A nanobody against a Salmonella DUF2635 protein

The starting design was a nanobody, a single antibody domain with three binding loops (CDR1, CDR2 and CDR3), and it had no reliably predicted position on its target, a DUF2635 domain-containing protein from Salmonella enterica. All structures and binding effects described here are model predictions and should not be taken for experimental results.

Target sequence: MKTLFIKPAPGCAVRDPDTLEFLQPGGEEKPFTSYWCRRLDDGDVVEFDPNATTAPAKPPKNAVVTAADVEKDA

Starting nanobody sequence: QVQLQESGGGLVQAGGSLRLSCAASGTTLIIDLMGWYRQAPGKEREFVATIEYDGDTRYADSVKGRFTISRDNAKNTVYLQMNSLKPEDTAVYYCAVIIRERGPYKYLDAYWGQGTQVTVSS

Co-folded model of the target and the binder:
């Protein structure tokens, strides 16, 4: 399966449809799906070069921010 | 205000089938993605299946070949057909949608249903 290396465009917050978590600001490798292609087309994400100068150390996983106080309704 | 109404959960014997439905209302925006997620007691919530507005689908490996997701864009409704159910499929199943909000901040917000229990007895 093809993949993309994408990160949120400036001023954008984008969710991963598999986890429903926000895409990390430094970017992630994601499958080449129509969801992510639409995010590219709409300017919500941009591609980045994973082979660029050494990326910052893998961000430590902070405490997961959950929307616990809103998840009970819908 | 976006509202999600789930139905179709229940108790079923192993090998049986259930069909879950979830209708989204309270928005005139195109719903970019609709999906099903589940959480068994003592476990983390996991992805089950998603379907995009244009019909592209994705499935967790544990359900491929047994579950089928579909959507009716005219009704803003997503379905999950669950066949060949196993006791390991027992969980609360949550419907979720992702909608691109309009405004100065380009947020793709997620909205969740309250969950529906699926119990598969052996």
């Amino acid at each position: 399966m093809k993949t993309l290396f994408i990160k949120p465009a400036p001023g954008c917050a984008v969710r991963d449809p598999d986890t429903l978590e926000f895409l990390q600001p430094g970017g992630e490798e994601k499958p080449f799906t129509s969801y992510w292609c639409r995010r590219l087309d709409d300017g919500d994400v941009v591609e980045f070069d994973p082979n660029a100068t050494t990326a910052p150390a893998k961000p430590p996983k902070n405490a997961v921010v959950t929307a616990a106080d809103v998840e009970k309704d819908a | 205000q976006v509202q999600l109404q789930e139905s179709g959960g229940g108790l079923v014997q192993a090998g049986g089938s259930l069909r879950l439905s979830c209708a989204a209302s309270g928005t005139t925006l195109i719903i970019d993605l609709m999906g099903w997620y589940r959480q068994a007691p003592g476990k983390e919530r996991e992805f089950v299946a998603t379907i995009e507005y244009d019909g592209d689908t994705r499935y967790a490996d544990s359900v491929k070949g047994r579950f089928t997701i579909s959507r009716d864009n005219a009704k803003n409704t997503v379905y999950l057909q669950m066949n060949s159910l196993k006791p390991e499929d027992t969980a609360v199943y949550y419907c979720a949608v992702i909608i691109r909000e309009r405004g100065p901040y380009k947020y793709l917000d997620a909205y969740w249903g309250q969950g529906t229990q699926v119990t598969v007895s052996s």

Residues are numbered sequentially along each chain, not by an antibody scheme. Each design was made from, and compared with, the best one so far, called the incumbent.

The first design put isoleucine in place of Arg100 in CDR3, and predicted affinity was essentially unchanged. The isoleucine grazed the target's Arg39, but trading a positive charge for a small greasy contact brought no clear gain. The starting design remained the incumbent.

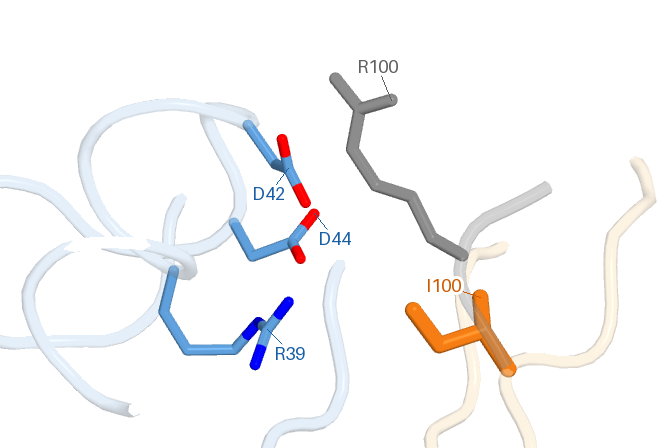
Isoleucine in place of Arg100 near the target's Arg39, Asp42 and Asp44, with the old side chain in gray, the new one in orange and target residues in blue. Each close-up shows one of several predicted models, with close polar atoms joined by dashes; the description keeps to bonds found in a majority of the models.

Glutamine in place of Asp109, also in CDR3, made no appreciable difference in silico. The replacement removed a negative charge while keeping a polar side chain. The nanobody's position was still uncertain, so no contacts could be assigned, and the replacement was dropped.

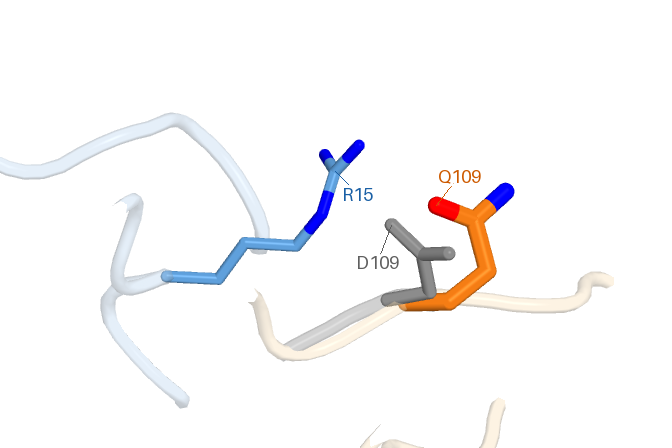
Glutamine in place of Asp109, shown with the target's Arg15.

Glutamate in place of Tyr53 in CDR2, together with serine in place of Arg100, left predicted affinity about where it was. The pair removed two large side chains and made the loops more negative, without giving the nanobody a definite seat. Neither was kept.

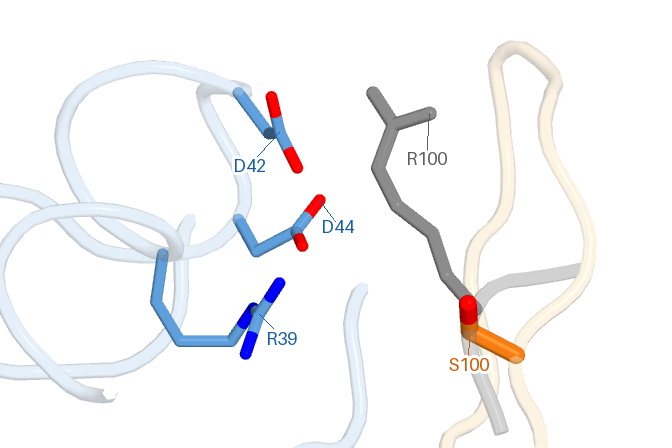
Serine in place of Arg100, shown with the target's Arg39, Asp42 and Asp44.

Serine in place of Thr50 in CDR2 was expected neither to help nor to hurt. This replacement deleted only a methyl group, and the placement stayed unresolved. The incumbent stood.

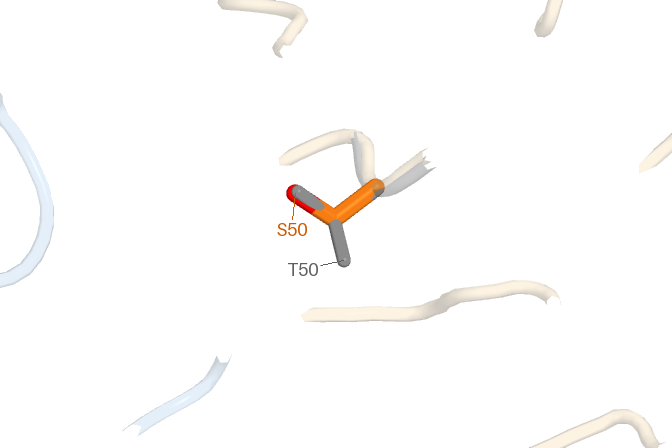
Serine in place of Thr50, with the old binder laid onto the new pose and no target residue near enough to draw.

With leucine in place of Asp56 in CDR2 and methionine in place of Lys106 in CDR3, the design performed much like the incumbent in silico. Exchanging these charges for hydrophobic side chains still produced no trustworthy arrangement of the two proteins, and both replacements were set aside.

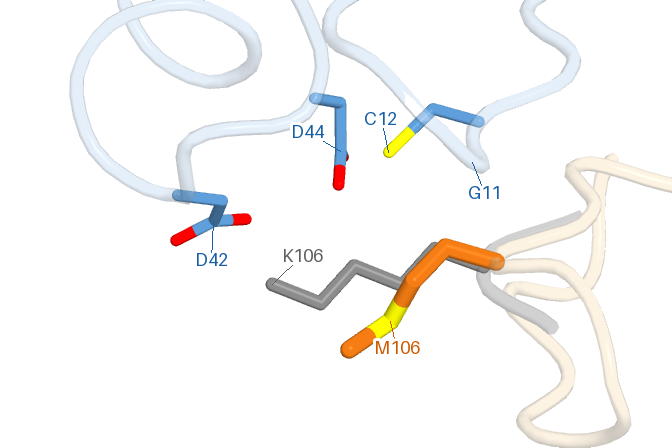
Methionine in place of Lys106, shown with the target's Gly11, Cys12, Asp42 and Asp44.

The same positions then received serine in place of Asp56 and asparagine in place of Lys106, and predicted affinity increased. The nanobody now had a defined position. Asn106 rested against the target's Cys12 and formed a backbone-to-backbone hydrogen bond with its Ala13, while Ser56 only brushed the target's Ser34.

A backbone bond does not require a particular side chain, but the short, polar asparagine may have let CDR3 settle against this target loop more readily than lysine or methionine did. The comparison could not divide the credit between the two replacements. Both were carried forward in the new incumbent.

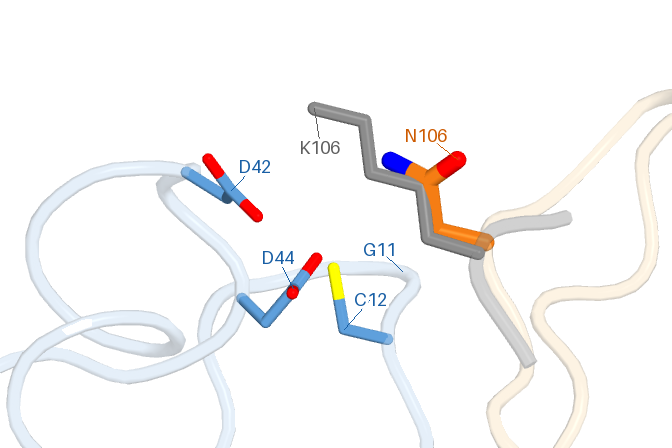
Asparagine in place of Lys106, shown with the target's Gly11, Cys12, Asp42 and Asp44.

Tyrosine in place of Asp32 in CDR1 was expected to hurt. In the incumbent, the aspartate formed a salt bridge, a close pairing of opposite charges, with Arg39 on the target's helix. A bulky, neutral ring could not supply that pairing, which may explain why the predicted position became unreliable again. Asp32 was retained.

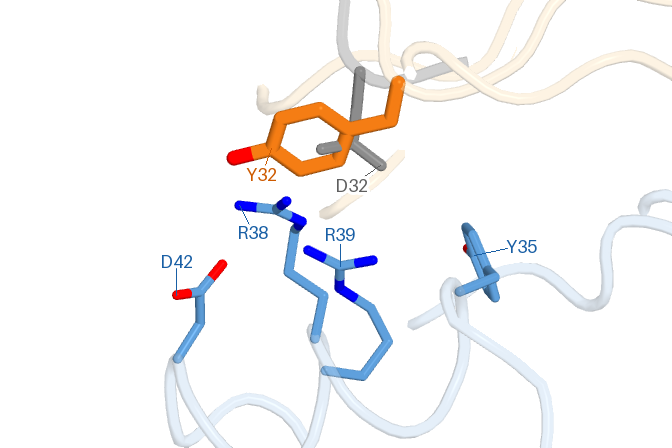
Tyrosine in place of Asp32, shown with the target's Tyr35, Arg38, Arg39 and Asp42.

A design with serine in place of Ile98 and histidine in place of Arg100, both in CDR3, underperformed in silico. Ile98 had lain against the target's Pro17, Leu20 and Tyr35, a hydrophobic patch that a small hydroxyl side chain would cover poorly. Arg100 had formed salt bridges with the target's Asp42 and Asp44, although it also sat near the like charge of Arg39. The variant had no dependable placement. Either replacement could have been responsible, and both were discarded.

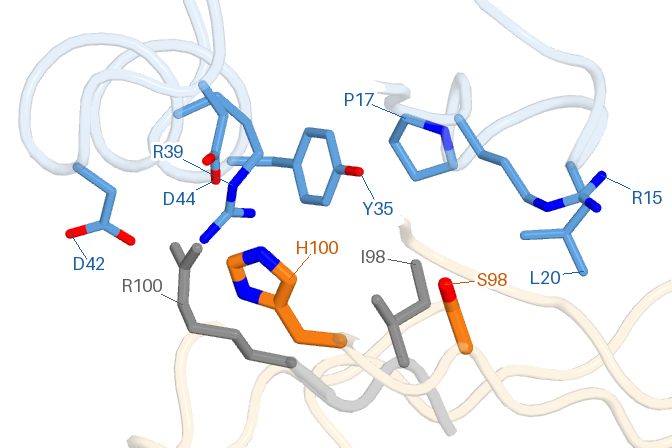
Serine in place of Ile98 and histidine in place of Arg100, shown with the target's Arg15, Pro17, Leu20, Tyr35, Arg39, Asp42 and Asp44.

With arginine in place of Asp32, predicted affinity decreased. The salt bridge to the target's Arg39 was gone, a positive side chain stood where a negative one had been, and the model no longer settled on a position. Taken with the tyrosine result, this suggested that a small acid suited the spot better than a large neutral or basic residue. The incumbent was unchanged.

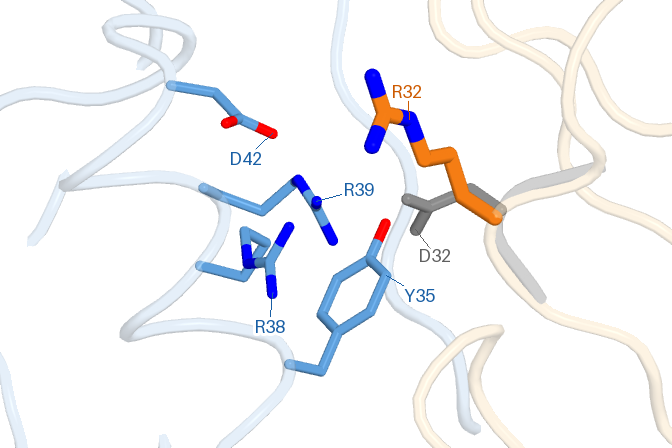
Arginine in place of Asp32, shown with the target's Tyr35, Arg38, Arg39 and Asp42.

Alanine in place of Leu108 in CDR3 outperformed the incumbent by a wide margin in silico. The leucine had touched the target's Val14 and Arg39, and its backbone had hydrogen-bonded to that of Ala13. Alanine kept the backbone bond and the Val14 contact and gave up Arg39. It also came against the target's Arg15, to which its backbone made a new hydrogen bond. The smaller side chain probably let CDR3 lie closer along this stretch of the target.

The rest of the interface shifted as well. The nanobody's Tyr105 reached the target's Gly11, and its Arg100 pressed against Arg39 and Asp42. Meanwhile Asp32 lost its salt bridge to the target's Arg39, Arg58 left the target's Thr33, and Ile98 left the target's Pro17. The closer fit apparently outweighed those losses, and this design became the incumbent.

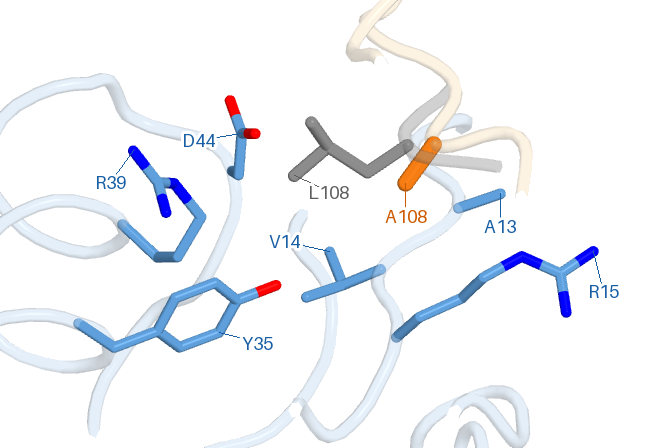
Alanine in place of Leu108, shown with the target's Ala13, Val14, Arg15, Tyr35, Arg39 and Asp44.

Aspartate in place of Leu33 in CDR1 was expected to hurt severely. Leucine had nestled against the target's Pro17 and Tyr35, whereas aspartate touched only Tyr35. The nanobody's Ile98 regained Pro17, but its framework residue Tyr37 lost contact with the target's Asp18. The likely cost was that of stripping water from a charged group and setting it against a largely nonpolar surface. Leu33 stayed.

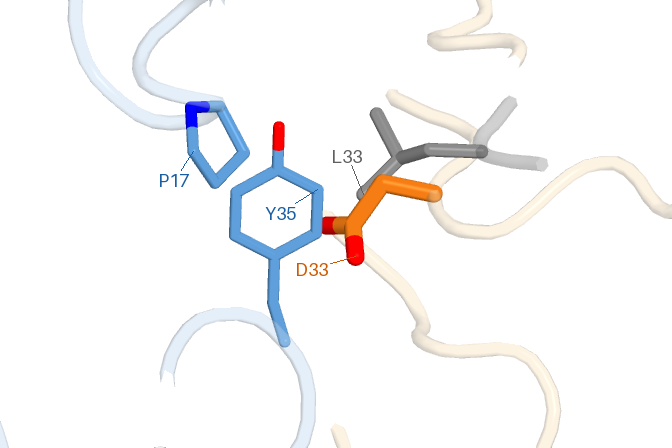
Aspartate in place of Leu33, shown with the target's Pro17 and Tyr35.

Predicted affinity fell sharply with tryptophan in place of Glu52 in CDR2. The glutamate had lain against the target's Ser34 and Tyr35, hydrogen-bonded to Ser34 and to the backbone of Tyr35, and formed a salt bridge with Arg38. A carboxylate is well suited to the start of a helix, where backbone NH groups lack partners. Tryptophan is much larger and could not play that part, and the variant could not be placed with any certainty. It was not taken further.

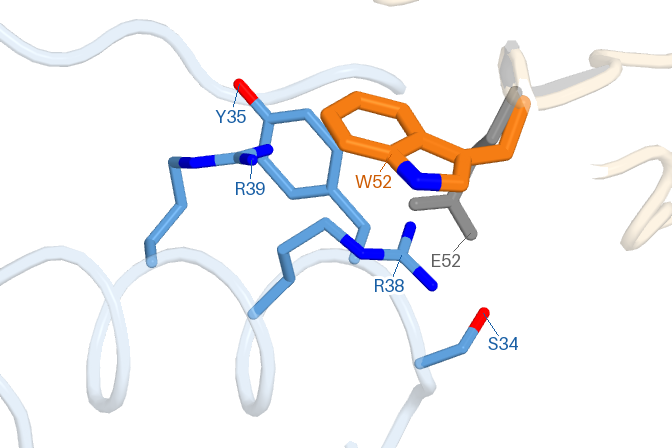
Tryptophan in place of Glu52, with the variant laid onto the earlier design's pose beside the target's Ser34, Tyr35, Arg38 and Arg39.

Glutamate in place of Arg100 underperformed in silico. Arginine had paired with the target's Asp42 and Asp44 while lying against the like-charged Arg39. Glutamate reversed the arrangement, pairing with Arg39 but approaching the like-charged Asp44, and the nanobody's Ala108 lost touch with the target's Val14. On this mixed patch, either charge seemed to buy attraction at the price of repulsion, with the acid making the poorer trade. The incumbent held.

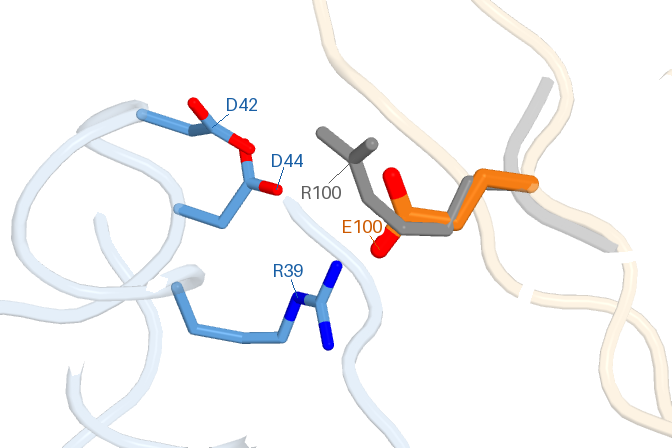
Glutamate in place of Arg100, shown with the target's Arg39, Asp42 and Asp44.

Phenylalanine in place of Tyr107 and arginine in place of Asp109, both in CDR3, together decreased predicted affinity. Either ring at 107 lay against the target's Ala13 and Phe22, and either residue at 109 only skimmed its Arg15. Elsewhere, the nanobody's Ile98 lost contact with the target's Tyr35. A positive charge near Arg15 may have been unwelcome, but the local contacts did not explain the result or single out a replacement. Neither was adopted.

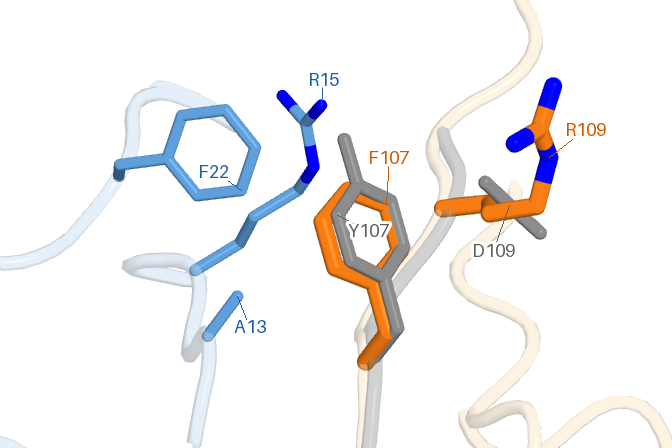
Phenylalanine in place of Tyr107 and arginine in place of Asp109, with the old binder laid onto the new pose beside the target's Ala13, Arg15 and Phe22.

Isoleucine in place of Arg100 was tried again, now on the current incumbent, and was expected to help. It gave up the salt bridges to the target's Asp42 and Asp44 but kept a close contact with Arg39, without opposing its charge. The nanobody's Arg58 returned to the target's Thr33 and its Ile98 to Pro17, although its Arg102 now approached the positive Arg39.

A neutral side chain can rest against the hydrocarbon part of an arginine while avoiding the conflicts that both charges had met here. The same replacement had made no difference in the starting design, perhaps because there was not yet a settled interface to refine. This design became the incumbent.

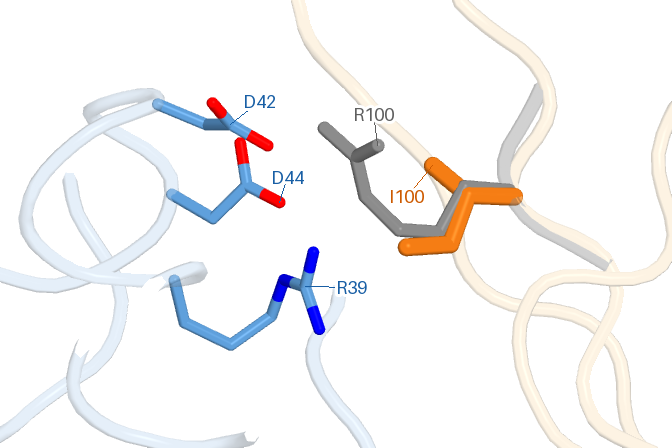
Isoleucine in place of Arg100, shown with the target's Arg39, Asp42 and Asp44.

A design with valine in place of Ala96 and leucine in place of Asp109, both in CDR3, underperformed badly in silico. Valine met the target's Leu20 as alanine had, and leucine stayed at the fringe of the target's Arg15, so the added hydrophobic bulk found no new partners. The nanobody's Ile98 again lost the target's Tyr35. Crowding at 96 or loss of the acid at 109 might have disturbed the loop, but the contacts did not account for so large a drop. Both replacements were rejected.

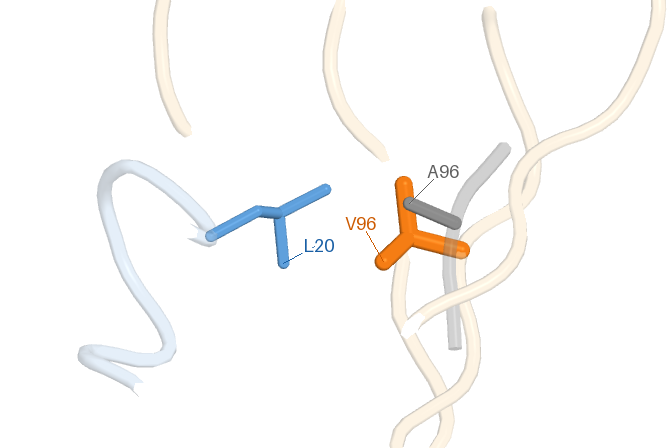
Valine in place of Ala96, shown with the target's Leu20.

Aspartate in place of Ser56, which restored the starting residue, left predicted affinity about the same. Serine had been just within reach of the target's Ser34 and Arg38, while aspartate sat against Ser34 and formed a salt bridge with Arg38. The bridge may have added little because the nanobody's Glu52 and Asp54 already paired with that arginine. The result also hinted that Asn106 had driven the earlier joint gain, although the background had since changed. Ser56 was kept.

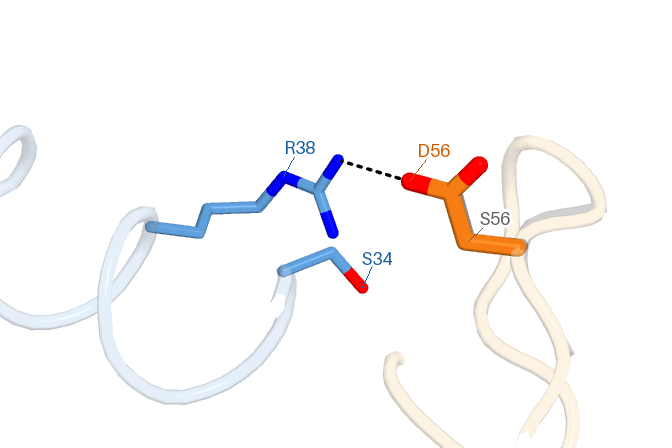
Aspartate in place of Ser56, shown with the target's Ser34 and Arg38.

Aspartate in place of Glu52 in CDR2, combined with tyrosine in place of Arg102 in CDR3, was expected to hurt greatly. The shorter acid kept the hydrogen bonds to the target's Ser34 and the Tyr35 backbone, but lost the snug fit against those residues and the salt bridge to Arg38. Tyr102 replaced a like-charge approach to the target's Arg39 with a hydrogen bond to its Asp42, and the nanobody's Asp32 gained salt bridges to Arg38 and Arg39. Those gains did not rescue the design. Glutamate's lost reach was a plausible cause, though it was not tested alone, and the incumbent stood.

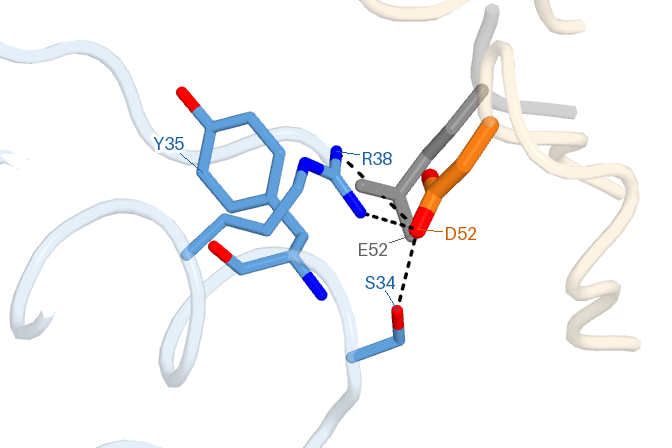
Aspartate in place of Glu52, shown with the target's Ser34, Tyr35 and Arg38.

Glutamate in place of Asp109 made little difference to predicted affinity. Both acids made only glancing contact with the target's Arg15, so the extra length apparently offered nothing. Asp109 was left in place.

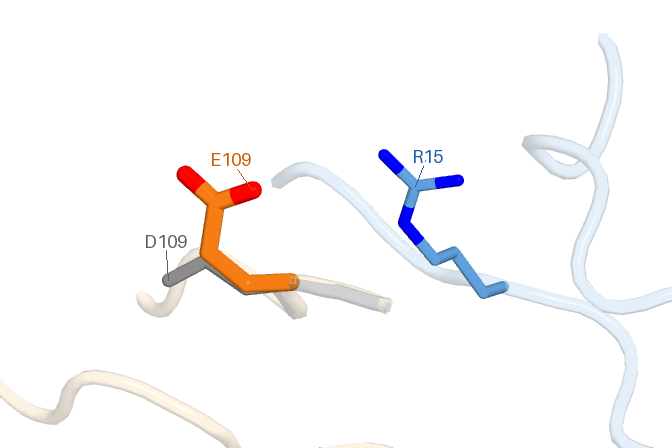
Glutamate in place of Asp109, with the old binder laid onto the new pose beside the target's Arg15.

The best design overall carried serine in place of Asp56, isoleucine in place of Arg100, asparagine in place of Lys106 and alanine in place of Leu108. It far outperformed the starting design in silico, and its interface was predicted with confidence.

Final nanobody sequence: QVQLQESGGGLVQAGGSLRLSCAASGTTLIIDLMGWYRQAPGKEREFVATIEYDGSTRYADSVKGRFTISRDNAKNTVYLQMNSLKPEDTAVYYCAVIIIERGPYNYADAYWGQGTQVTVSS

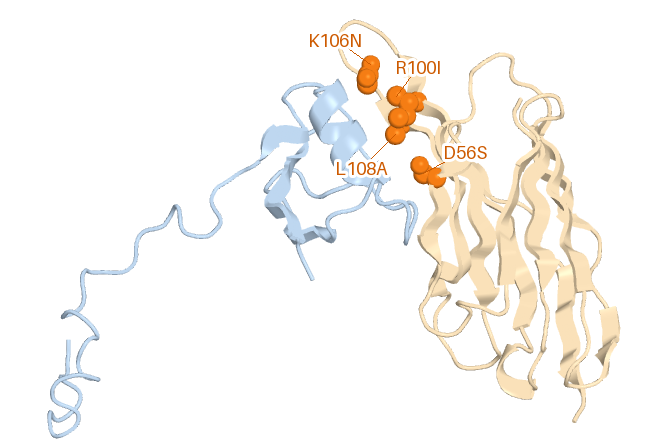
The whole final complex, with the target in pale blue, the nanobody in pale orange and the side chains that differ from the start as orange spheres.

The predictions favored a binder whose CDR3 ran closely along the target from Pro10 to Arg15. The nanobody's Asn106 and Ala108 bonded to the backbone of the target's Ala13, and Asn106 also hydrogen-bonded to its Asp44. The aromatic Tyr105 covered the target's Pro10 and Gly11, and Tyr107 covered its Ala13 and Phe22. A small side chain at 108 was strongly preferred over leucine.

The target's Pro17, Leu20 and Tyr35 called for nonpolar partners, supplied by the nanobody's Leu33, Ala96, Ile98, Ala110 and Trp112, along with the ring of Tyr37. Beside this patch, the nanobody's Arg58 paired with the target's Asp18. At the target's Ser34, Tyr35 and Arg38, the predictions favored glutamate at nanobody position 52, long enough both to hydrogen-bond and to reach the arginine, with Asp54 in support. Facing the mixed charges of the target's Arg39, Asp42 and Asp44, neutral isoleucine at 100 did better than arginine or glutamate.

The predictions argued against an acid at nanobody position 33, tryptophan at 52 and, in the earlier interface, tyrosine or arginine at 32. More tentatively, since these came in pairs, they disfavored shortening Glu52, making Ile98 polar, enlarging Ala96 or putting arginine or leucine at 109. Throughout, close backbone fit and nonpolar cover appeared to count for more than an additional salt bridge.